# Side-chain replacements in a nanobody against a BACON domain-containing protein

The target was a BACON domain-containing protein from Rikenellaceae.

Target sequence: MKLKLITKLILVVPLLLGGTACQKQTVSEVHDTVVIKTTLAAKTPATLVGGGTDQITISATSDWSLEGEDWFTIEPASGTKGVSESTITTQPNTTGADRIGTIRLNAGSYTSTYTFTQAGK

Starting nanobody, numbered sequentially along the chain: QVQLVESGGGLVQAGGSLKVSCAASGRASRLKFMAWFRQAPGKEREFVSGIKKDGTTYYADSVKGRFTISRDNTKNTVSLQMDSLKPEDTAVYYCAARSFSGSDSFSPRSFAYWGQGTQVTVSS

Co-folded model of the target and the binder:
């Protein structure tokens, strides 16, 4: 009798959780599941207006590749199953405004995106 | 996903010419930089030539003046015309690509996508 009531209450719960947490958690093993286990947060070297170098950790269950944007480099940009580290190097931000960098992870049929902000000043 | 497939390798006499081509498929329109690398037996994979989506070209000193890279953005292909070939040019030639154009780094590790390679053999 009451099996469907729980489903409808779940729809109300999202409204009560207005401050949704970012998806920066470790993902347990599943087929073709990967995660970037780092945050390029404000004031890390790669997020500063002058640019810099940071490390990110890739945990992958398959071979993987990374795509970025013109104003930063990723090395290595590909790798094999397991835990790997890639270096992100950002150029100085001469635009005068904050800019959002997007890193796309591919592994098998799985894709995921990770974003960070580089300060404009 | 991007797949790269090379073609056009083969055997040629010293002083001759050969053209290798690379076709990119999948999400290929996002490839800002495409390049050729080569690897001879017992040697490290080395950068040969690269080209940005805007047509800017780069050449290793050892091939400058003899090799010409070109790119067709509508077909997502890159080609390497190799003239005045020498026995030292004998290698497996690999097509490589990445989503960012930056900068002065031609390290193999900065390339996300690779072809299977095509053999070029220059006989003396």
């Amino acid at each position: 009798m009451k099996l469907k009531l729980i489903t409808k209450l779940i729809l109300v719960v999202p409204l009560l959780l207005g401050g949704t947490a970012c998806q920066k958690q470790t993902v347990s093993e599943v087929h073709d599941t990967v995660v970037i286990k780092t945050t390029l947060a404000a004031k890390t070297p790669a997020t500063l207006v002058g640019g810099g170098t940071d490390q990110i950790t890739i945990s992958a269950t398959s071979d993987w590749s990374l795509e970025g944007e013109d104003w930063f480099t990723i090395e290595p940009a590909s790798g094999t199953k397991g835990v790997s580290e890639s270096t992100i190097t950002t150029q100085p931000n001469t635009t005068g405004a904050d800019r959002i960098g997007t890193i796309r992870l591919n592994a098998g049929s799985y894709t995921s995106t990770y974003t960070f902000t580089q300060a404009g000043k | 996903q991007v797949q790269l497939v090379e073609s056009g390798g083969g055997l040629v006499q010293a002083g001759g010419s050969l053209k290798v081509s690379c076709a990119a498929s999948g999400r290929a329109s996002r490839l800002k930089f495409m390049a050729w690398f080569r690897q001879a037996p017992g040697k490290e994979r080395e950068f040969v030539s690269g080209i940005k989506k805007d047509g800017t070209t780069y050449y290793a000193d050892s091939v400058k003046g003899r090799f010409t890279i070109s790119r067709d953005n509508t077909k997502n292909t890159v080609s390497l015309q190799m003239d005045s070939l020498k026995p030292e040019d004998t290698a497996v030639y690999y097509c490589a690509a990445r989503s960012f154009s930056g900068s002065d780094s031609f390290s193999p590790r900065s390339f996300a996508y690779w072809g299977q390679g095509t053999q070029v053999t220059v006989s003396s």

All structures and binding changes described here were computed predictions, not measurements.

## Y113F

Introduced into the starting nanobody, Y113F produced a predicted gain in binding. Tyr113, in the binder's CDR3 loop, had rested against target Glu67 and hydrogen-bonded to it. Phenylalanine, lacking the hydroxyl, gave up that bond and lay against target Ser65, suggesting that a plain ring suited this site better. The mutant became the baseline.

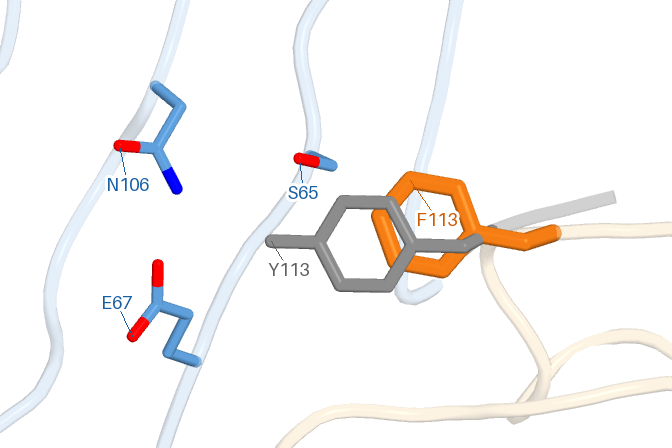
Y113F beside target Ser65, Glu67 and Asn106, with the old side chain gray, the new one orange and target residues blue. Each close-up shows one of several predicted models, with close polar atoms joined by dashes; the text goes by what most predictions agree on, which may be fewer bonds.

## R109F

With R109F, predicted binding deteriorated relative to the baseline. Arg109 in CDR3 had lain along target Glu75 and Pro76, forming a salt bridge to Glu75 and a backbone-to-backbone hydrogen bond with Ala77. The mutant could not be placed reliably, perhaps because phenylalanine offered no charge to pair with the glutamate. Arg109 was retained.

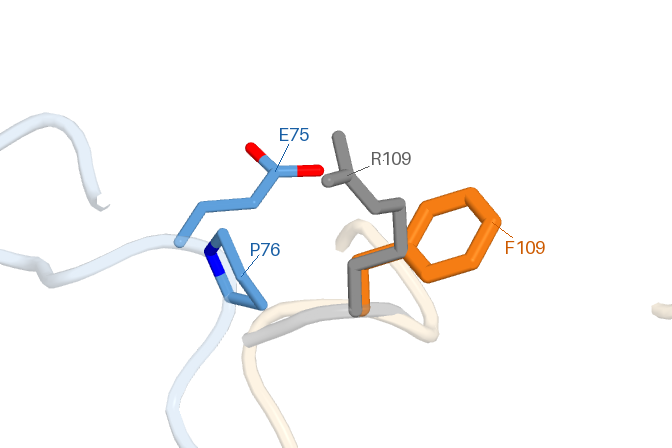
R109F with target Glu75 and Pro76.

## G102H

The G102H mutant was expected to bind far more strongly than the baseline. Gly102 in CDR3 had only grazed the target. Histidine hydrogen-bonded to the backbone of target Asp70 and settled against Trp71, Phe72, Thr73 and Gln91, apparently filling space that glycine had left empty.

Elsewhere, binder Arg27 and Arg30 gained salt bridges to target Glu67 and Glu69, respectively, while binder Ser107 lost its hydrogen bond to target Glu75. G102H was carried forward.

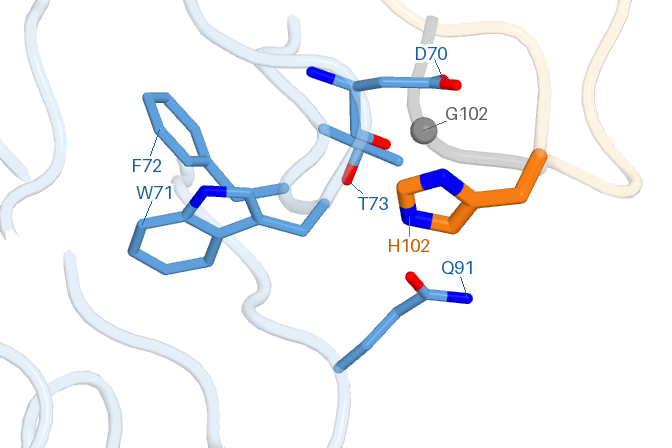
G102H among target Asp70, Trp71, Phe72, Thr73 and Gln91.

## S99G+S105T

With S99G+S105T in CDR3, the binder was predicted to fall far short of the baseline. Ser99 had contacted target Glu67 and Gly68 and hydrogen-bonded to the Gly68 backbone, whereas glycine made only a backbone-to-backbone bond there. Ser105 had brushed target Glu75, and threonine instead met Thr73.

The binder shifted, and its Arg27 and Arg30 salt bridges were lost. Glycine may have loosened the loop, but neither replacement was tested alone. Both were dropped.

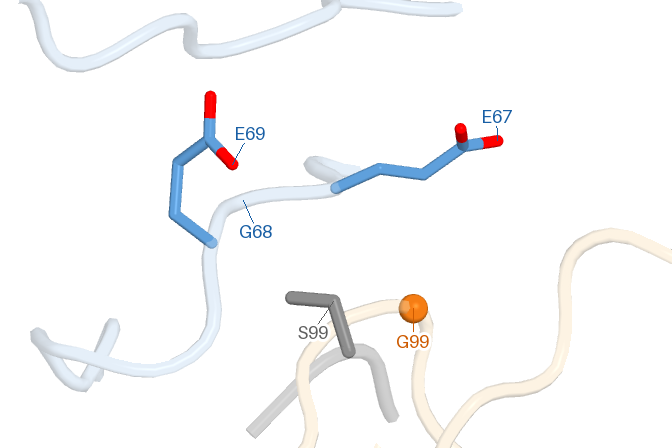
S99G near target Glu67, Gly68 and Glu69.

## F111Y

Added to the baseline, F111Y produced a loss in computed binding. Either residue at this CDR3 position hydrogen-bonded through its backbone to target Ser78. Binder Ser99 lost contact with target Glu67, while binder Lys32 gained a salt bridge to target Asp70. These mixed changes did not clearly explain the loss, and Phe111 stayed.

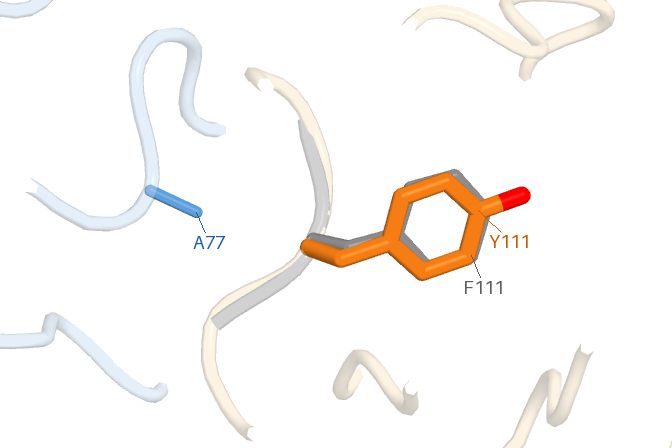
F111Y beside target Ala77.

## F113W

Modelled binding deteriorated sharply with F113W. In the baseline, binder Phe113 now rested against target Glu67. No dependable arrangement of the complex emerged with tryptophan, so poor accommodation of the larger ring was only a possible explanation. The baseline was unchanged.

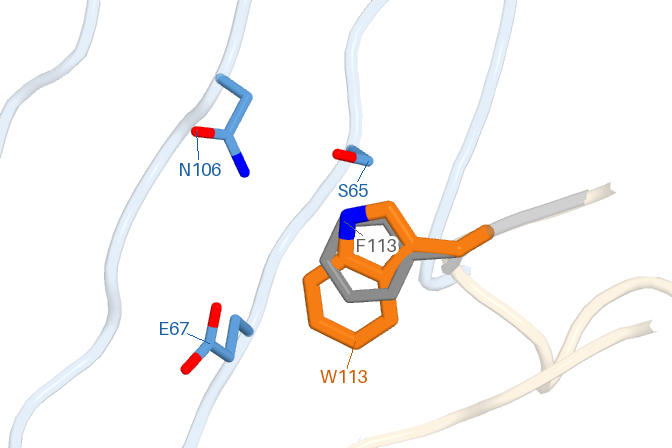
F113W laid onto the earlier design's pose, with target Ser65, Glu67 and Asn106.

## R109N+F111M

For R109N+F111M, binding was expected to be much weaker than the baseline's. Binder Asn109 preserved the contacts with target Glu75, Pro76 and Ala77 but, being neutral, lost the salt bridge. Binder Met111 kept the backbone bond to target Ser78. The bridge from binder Arg30 to target Glu69 also disappeared, although binder Lys32 gained one to Asp70. Lost charge pairing may have contributed, but the two replacements' effects could not be separated, and neither was kept.

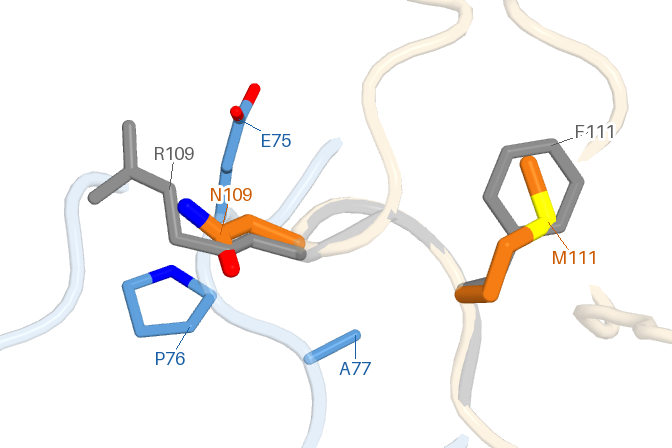
R109N+F111M with target Glu75, Pro76 and Ala77.

## F100L+F111V

Carrying F100L+F111V, the binder was predicted to underperform the baseline by a wide margin. Phe100 in CDR3 had spread across target Asp70, Phe72, Thr73 and Ile74, and the binder's Phe111 backbone had bonded to target Ser78. With smaller aliphatic side chains, the binder's placement became uncertain. Either ring, or both, may have been needed, and both were retained.

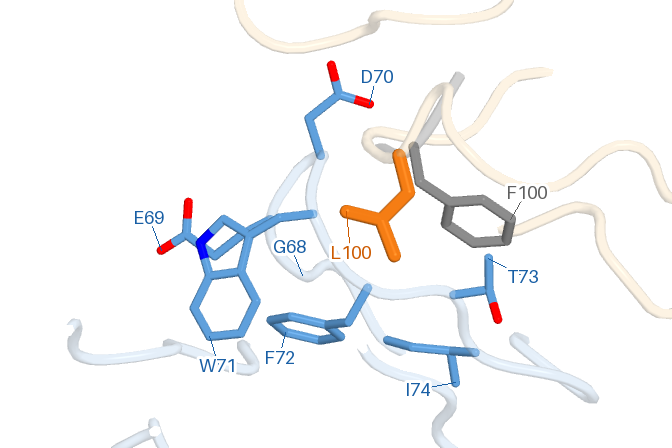
F100L laid onto the earlier design's pose, with target residues Gly68 through Ile74.

## S29D+K32R

Introduced into CDR1 of the baseline, S29D+K32R produced a gain in predicted binding. Neither serine nor aspartate at position 29 touched the target consistently. Lys32 had leaned on target Asp70, whereas arginine also reached Glu69 and hydrogen-bonded to the Gly68 backbone. Binder Arg27 lost its salt bridge to target Glu67.

Arginine's broad, positive guanidinium group plausibly suited this acidic loop, although an indirect contribution from Asp29 could not be excluded. Both replacements entered the baseline.

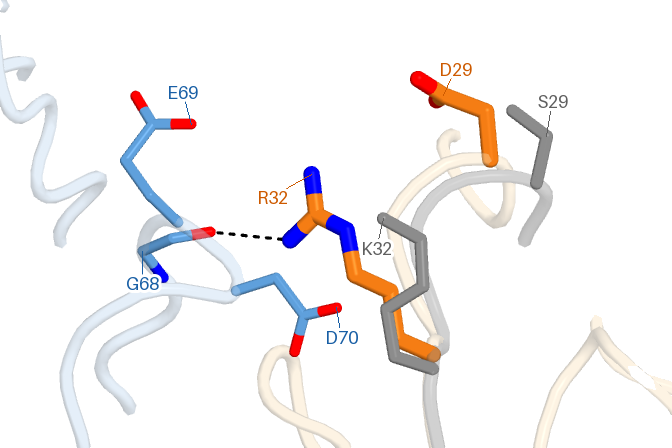
S29D+K32R with target Gly68, Glu69 and Asp70.

## A112S

With A112S, computed binding fell steeply from the new baseline. Ala112 in CDR3 had sat against target Ala77, and serine exchanged that contact for a hydrogen bond to the backbone of target Leu66. Binder Arg32 lost its hold on target Gly68 and Glu69, and binder Ser99 fitted less closely against Gly68. The new bond apparently could not repay these losses, so alanine stayed.

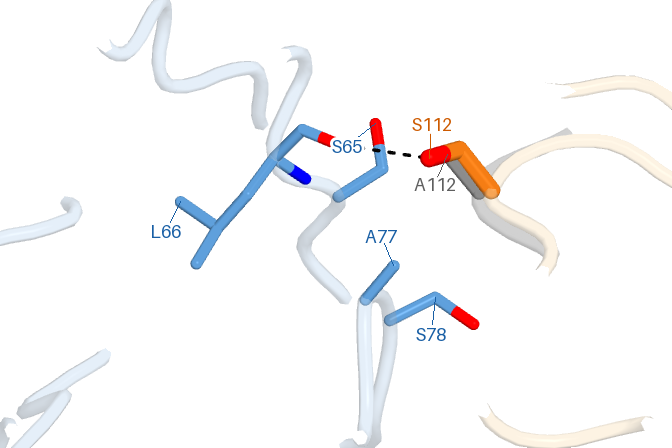
A112S among target Ser65, Leu66, Ala77 and Ser78.

## F100S+F113Q

The F100S+F113Q mutant was expected to bind far more weakly than the baseline. Binder Ser100 touched target Asp70 and bonded to its backbone, but lacked the ring's reach to Phe72, Thr73 and Ile74. Binder Gln113 gave up target Glu67 and found no lasting partner. Binder Gln1, Arg30 and Arg32 also lost polar contacts. Reduced aromatic surface was a likely cause, though neither position could be singled out. The pair was discarded.

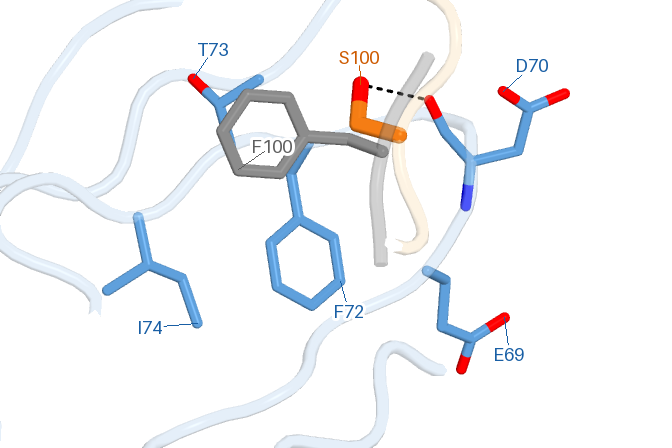
F100S with target Glu69, Asp70, Phe72, Thr73 and Ile74.

## F113Y

With F113Y restoring the original tyrosine, the binder was predicted to trail the baseline badly. A hydrogen bond to target Glu67 replaced the ring's contact with it. Binder Arg32 gained a salt bridge to target Asp70, and binder His102 a hydrogen bond to target Gln91. However, Arg32 lost its contacts with target Gly68 and Glu69, and binder Arg30 its bridge to Glu69. The hydroxyl thus seemed unfavorable in both backgrounds tested, and Phe113 remained.

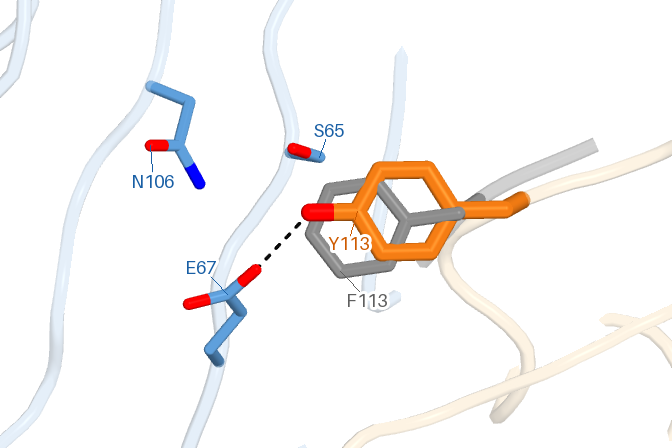
F113Y beside target Ser65, Glu67 and Asn106.

## R109Y

Placed in the baseline, R109Y produced a large loss in modelled binding. Tyrosine could donate a hydrogen bond but could not reproduce the salt bridge from binder Arg109 to target Glu75, and the mutant had no well-defined position on the target. Together with R109F, this suggested a need for arginine's charge or flexible reach. The replacement was rejected.

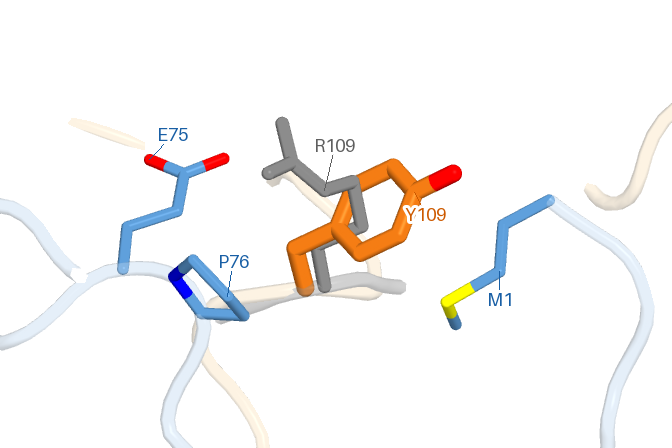
R109Y with target Met1, Glu75 and Pro76.

## S110Y

Predicted binding dropped far below the baseline with S110Y. Ser110 in CDR3 had made only glancing contact with target Ile74, Glu75 and Ala77. The tyrosine mutant yielded no trustworthy complex, hinting that light contact had not meant room for a ring. Serine was kept.

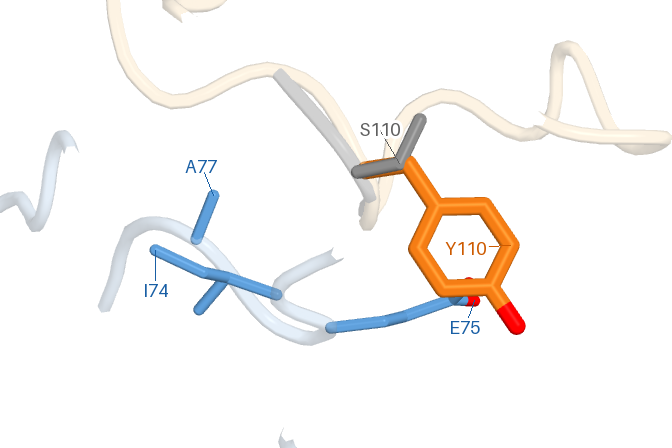
S110Y laid onto the earlier design's pose, with target Ile74, Glu75 and Ala77.

## S110M

For S110M, expected binding was much weaker than the baseline's. Methionine was more flexible than tyrosine, yet the binder again could not be placed with confidence. The space beside target Ile74, Glu75 and Ala77, or the shape of CDR3 itself, may have required a small polar residue. Binder Ser110 stayed.

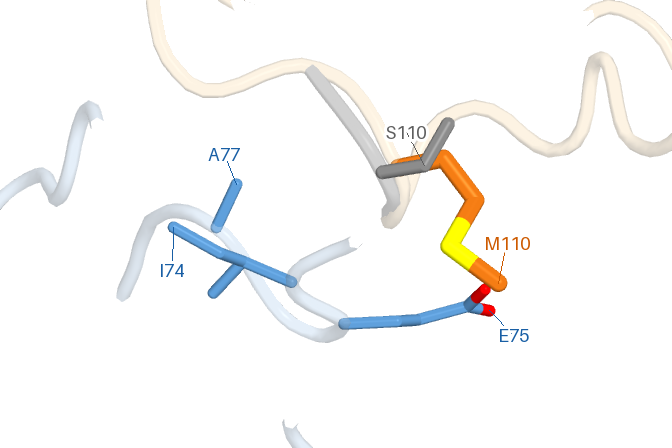
S110M superimposed on the earlier design's pose, near target Ile74, Glu75 and Ala77.

## F111K

With F111K in place, the binder was predicted to perform far below the baseline. Binder Phe111 had bonded to target Ser78 through its backbone, as lysine could in principle have done, but no reliable binding arrangement emerged. The ring may therefore have supported the shape of CDR3 in a way that a charged chain could not. The mutant was set aside.

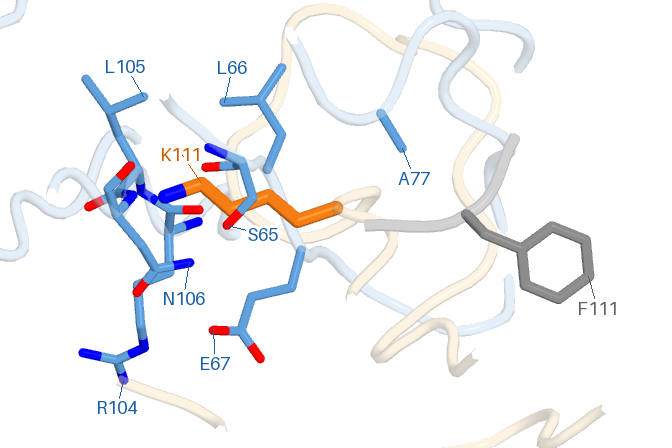
F111K laid onto the earlier design's pose, with target Ser65 to Glu67, Ala77 and Arg104 to Asn106.

## F113W in the S29D+K32R background

Introduced into the updated baseline, F113W produced a large predicted loss in binding. Like phenylalanine, tryptophan lay against target Glu67, but the binder shifted. Its framework Gln1 lost a hydrogen bond to the target's Gly108 backbone, its Arg30 the bridge to Glu69, and its Arg32 the bond to Gly68. The larger ring seemed to fit only at the expense of other contacts, and was not adopted.

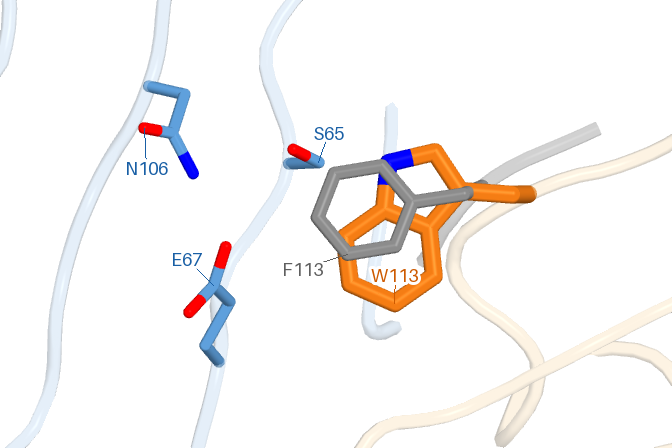
F113W beside target Ser65, Glu67 and Asn106.

## The resulting design and the target's preferences

The best design combined S29D+K32R+G102H+Y113F. It was predicted to bind far better than the starting nanobody, with a confidently modelled interface.

Final sequence: QVQLVESGGGLVQAGGSLKVSCAASGRADRLRFMAWFRQAPGKEREFVSGIKKDGTTYYADSVKGRFTISRDNTKNTVSLQMDSLKPEDTAVYYCAARSFSHSDSFSPRSFAFWGQGTQVTVSS

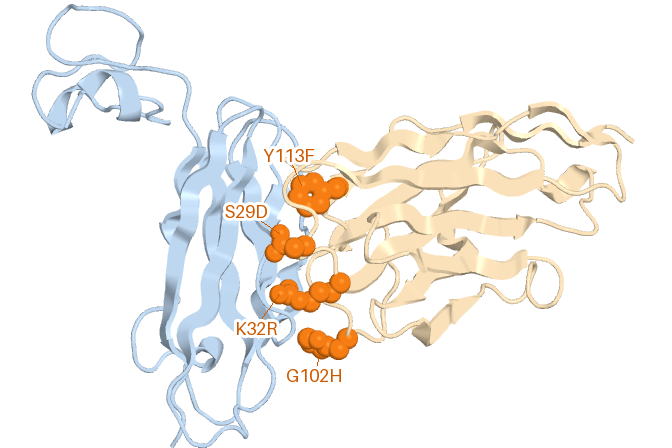
The whole final complex, with the target pale blue, the binder pale orange and side chains that differ from the start as orange spheres.

The predictions favored a binder that gripped the target from Glu67 to Ser78, mainly through CDR3. Binder Phe100 and His102 laid rings against the surface around target Phe72 and Thr73, with histidine supplying the one large gain. The target's acidic Glu67 to Asp70 stretch was met by hydrogen bonds from binder Ser99 and Ser101 and by positive side chains at 30 and 32, although Arg32 was tested only alongside Asp29. Target Glu75 was best matched by arginine at binder position 109.

Further along CDR3, the predictions favored small residues at 110 and 112, serine and alanine respectively, and phenylalanine at 111 and 113. They disfavored neutral replacements at 109, bulk at 110, lysine at 111, tryptophan at 113 and added hydroxyls at 111 to 113, as well as the paired replacements that removed Ser99 or Phe100. A new hydrogen bond offered no predicted benefit when it came with the loss of CDR1 contacts to target Gly68 and Glu69.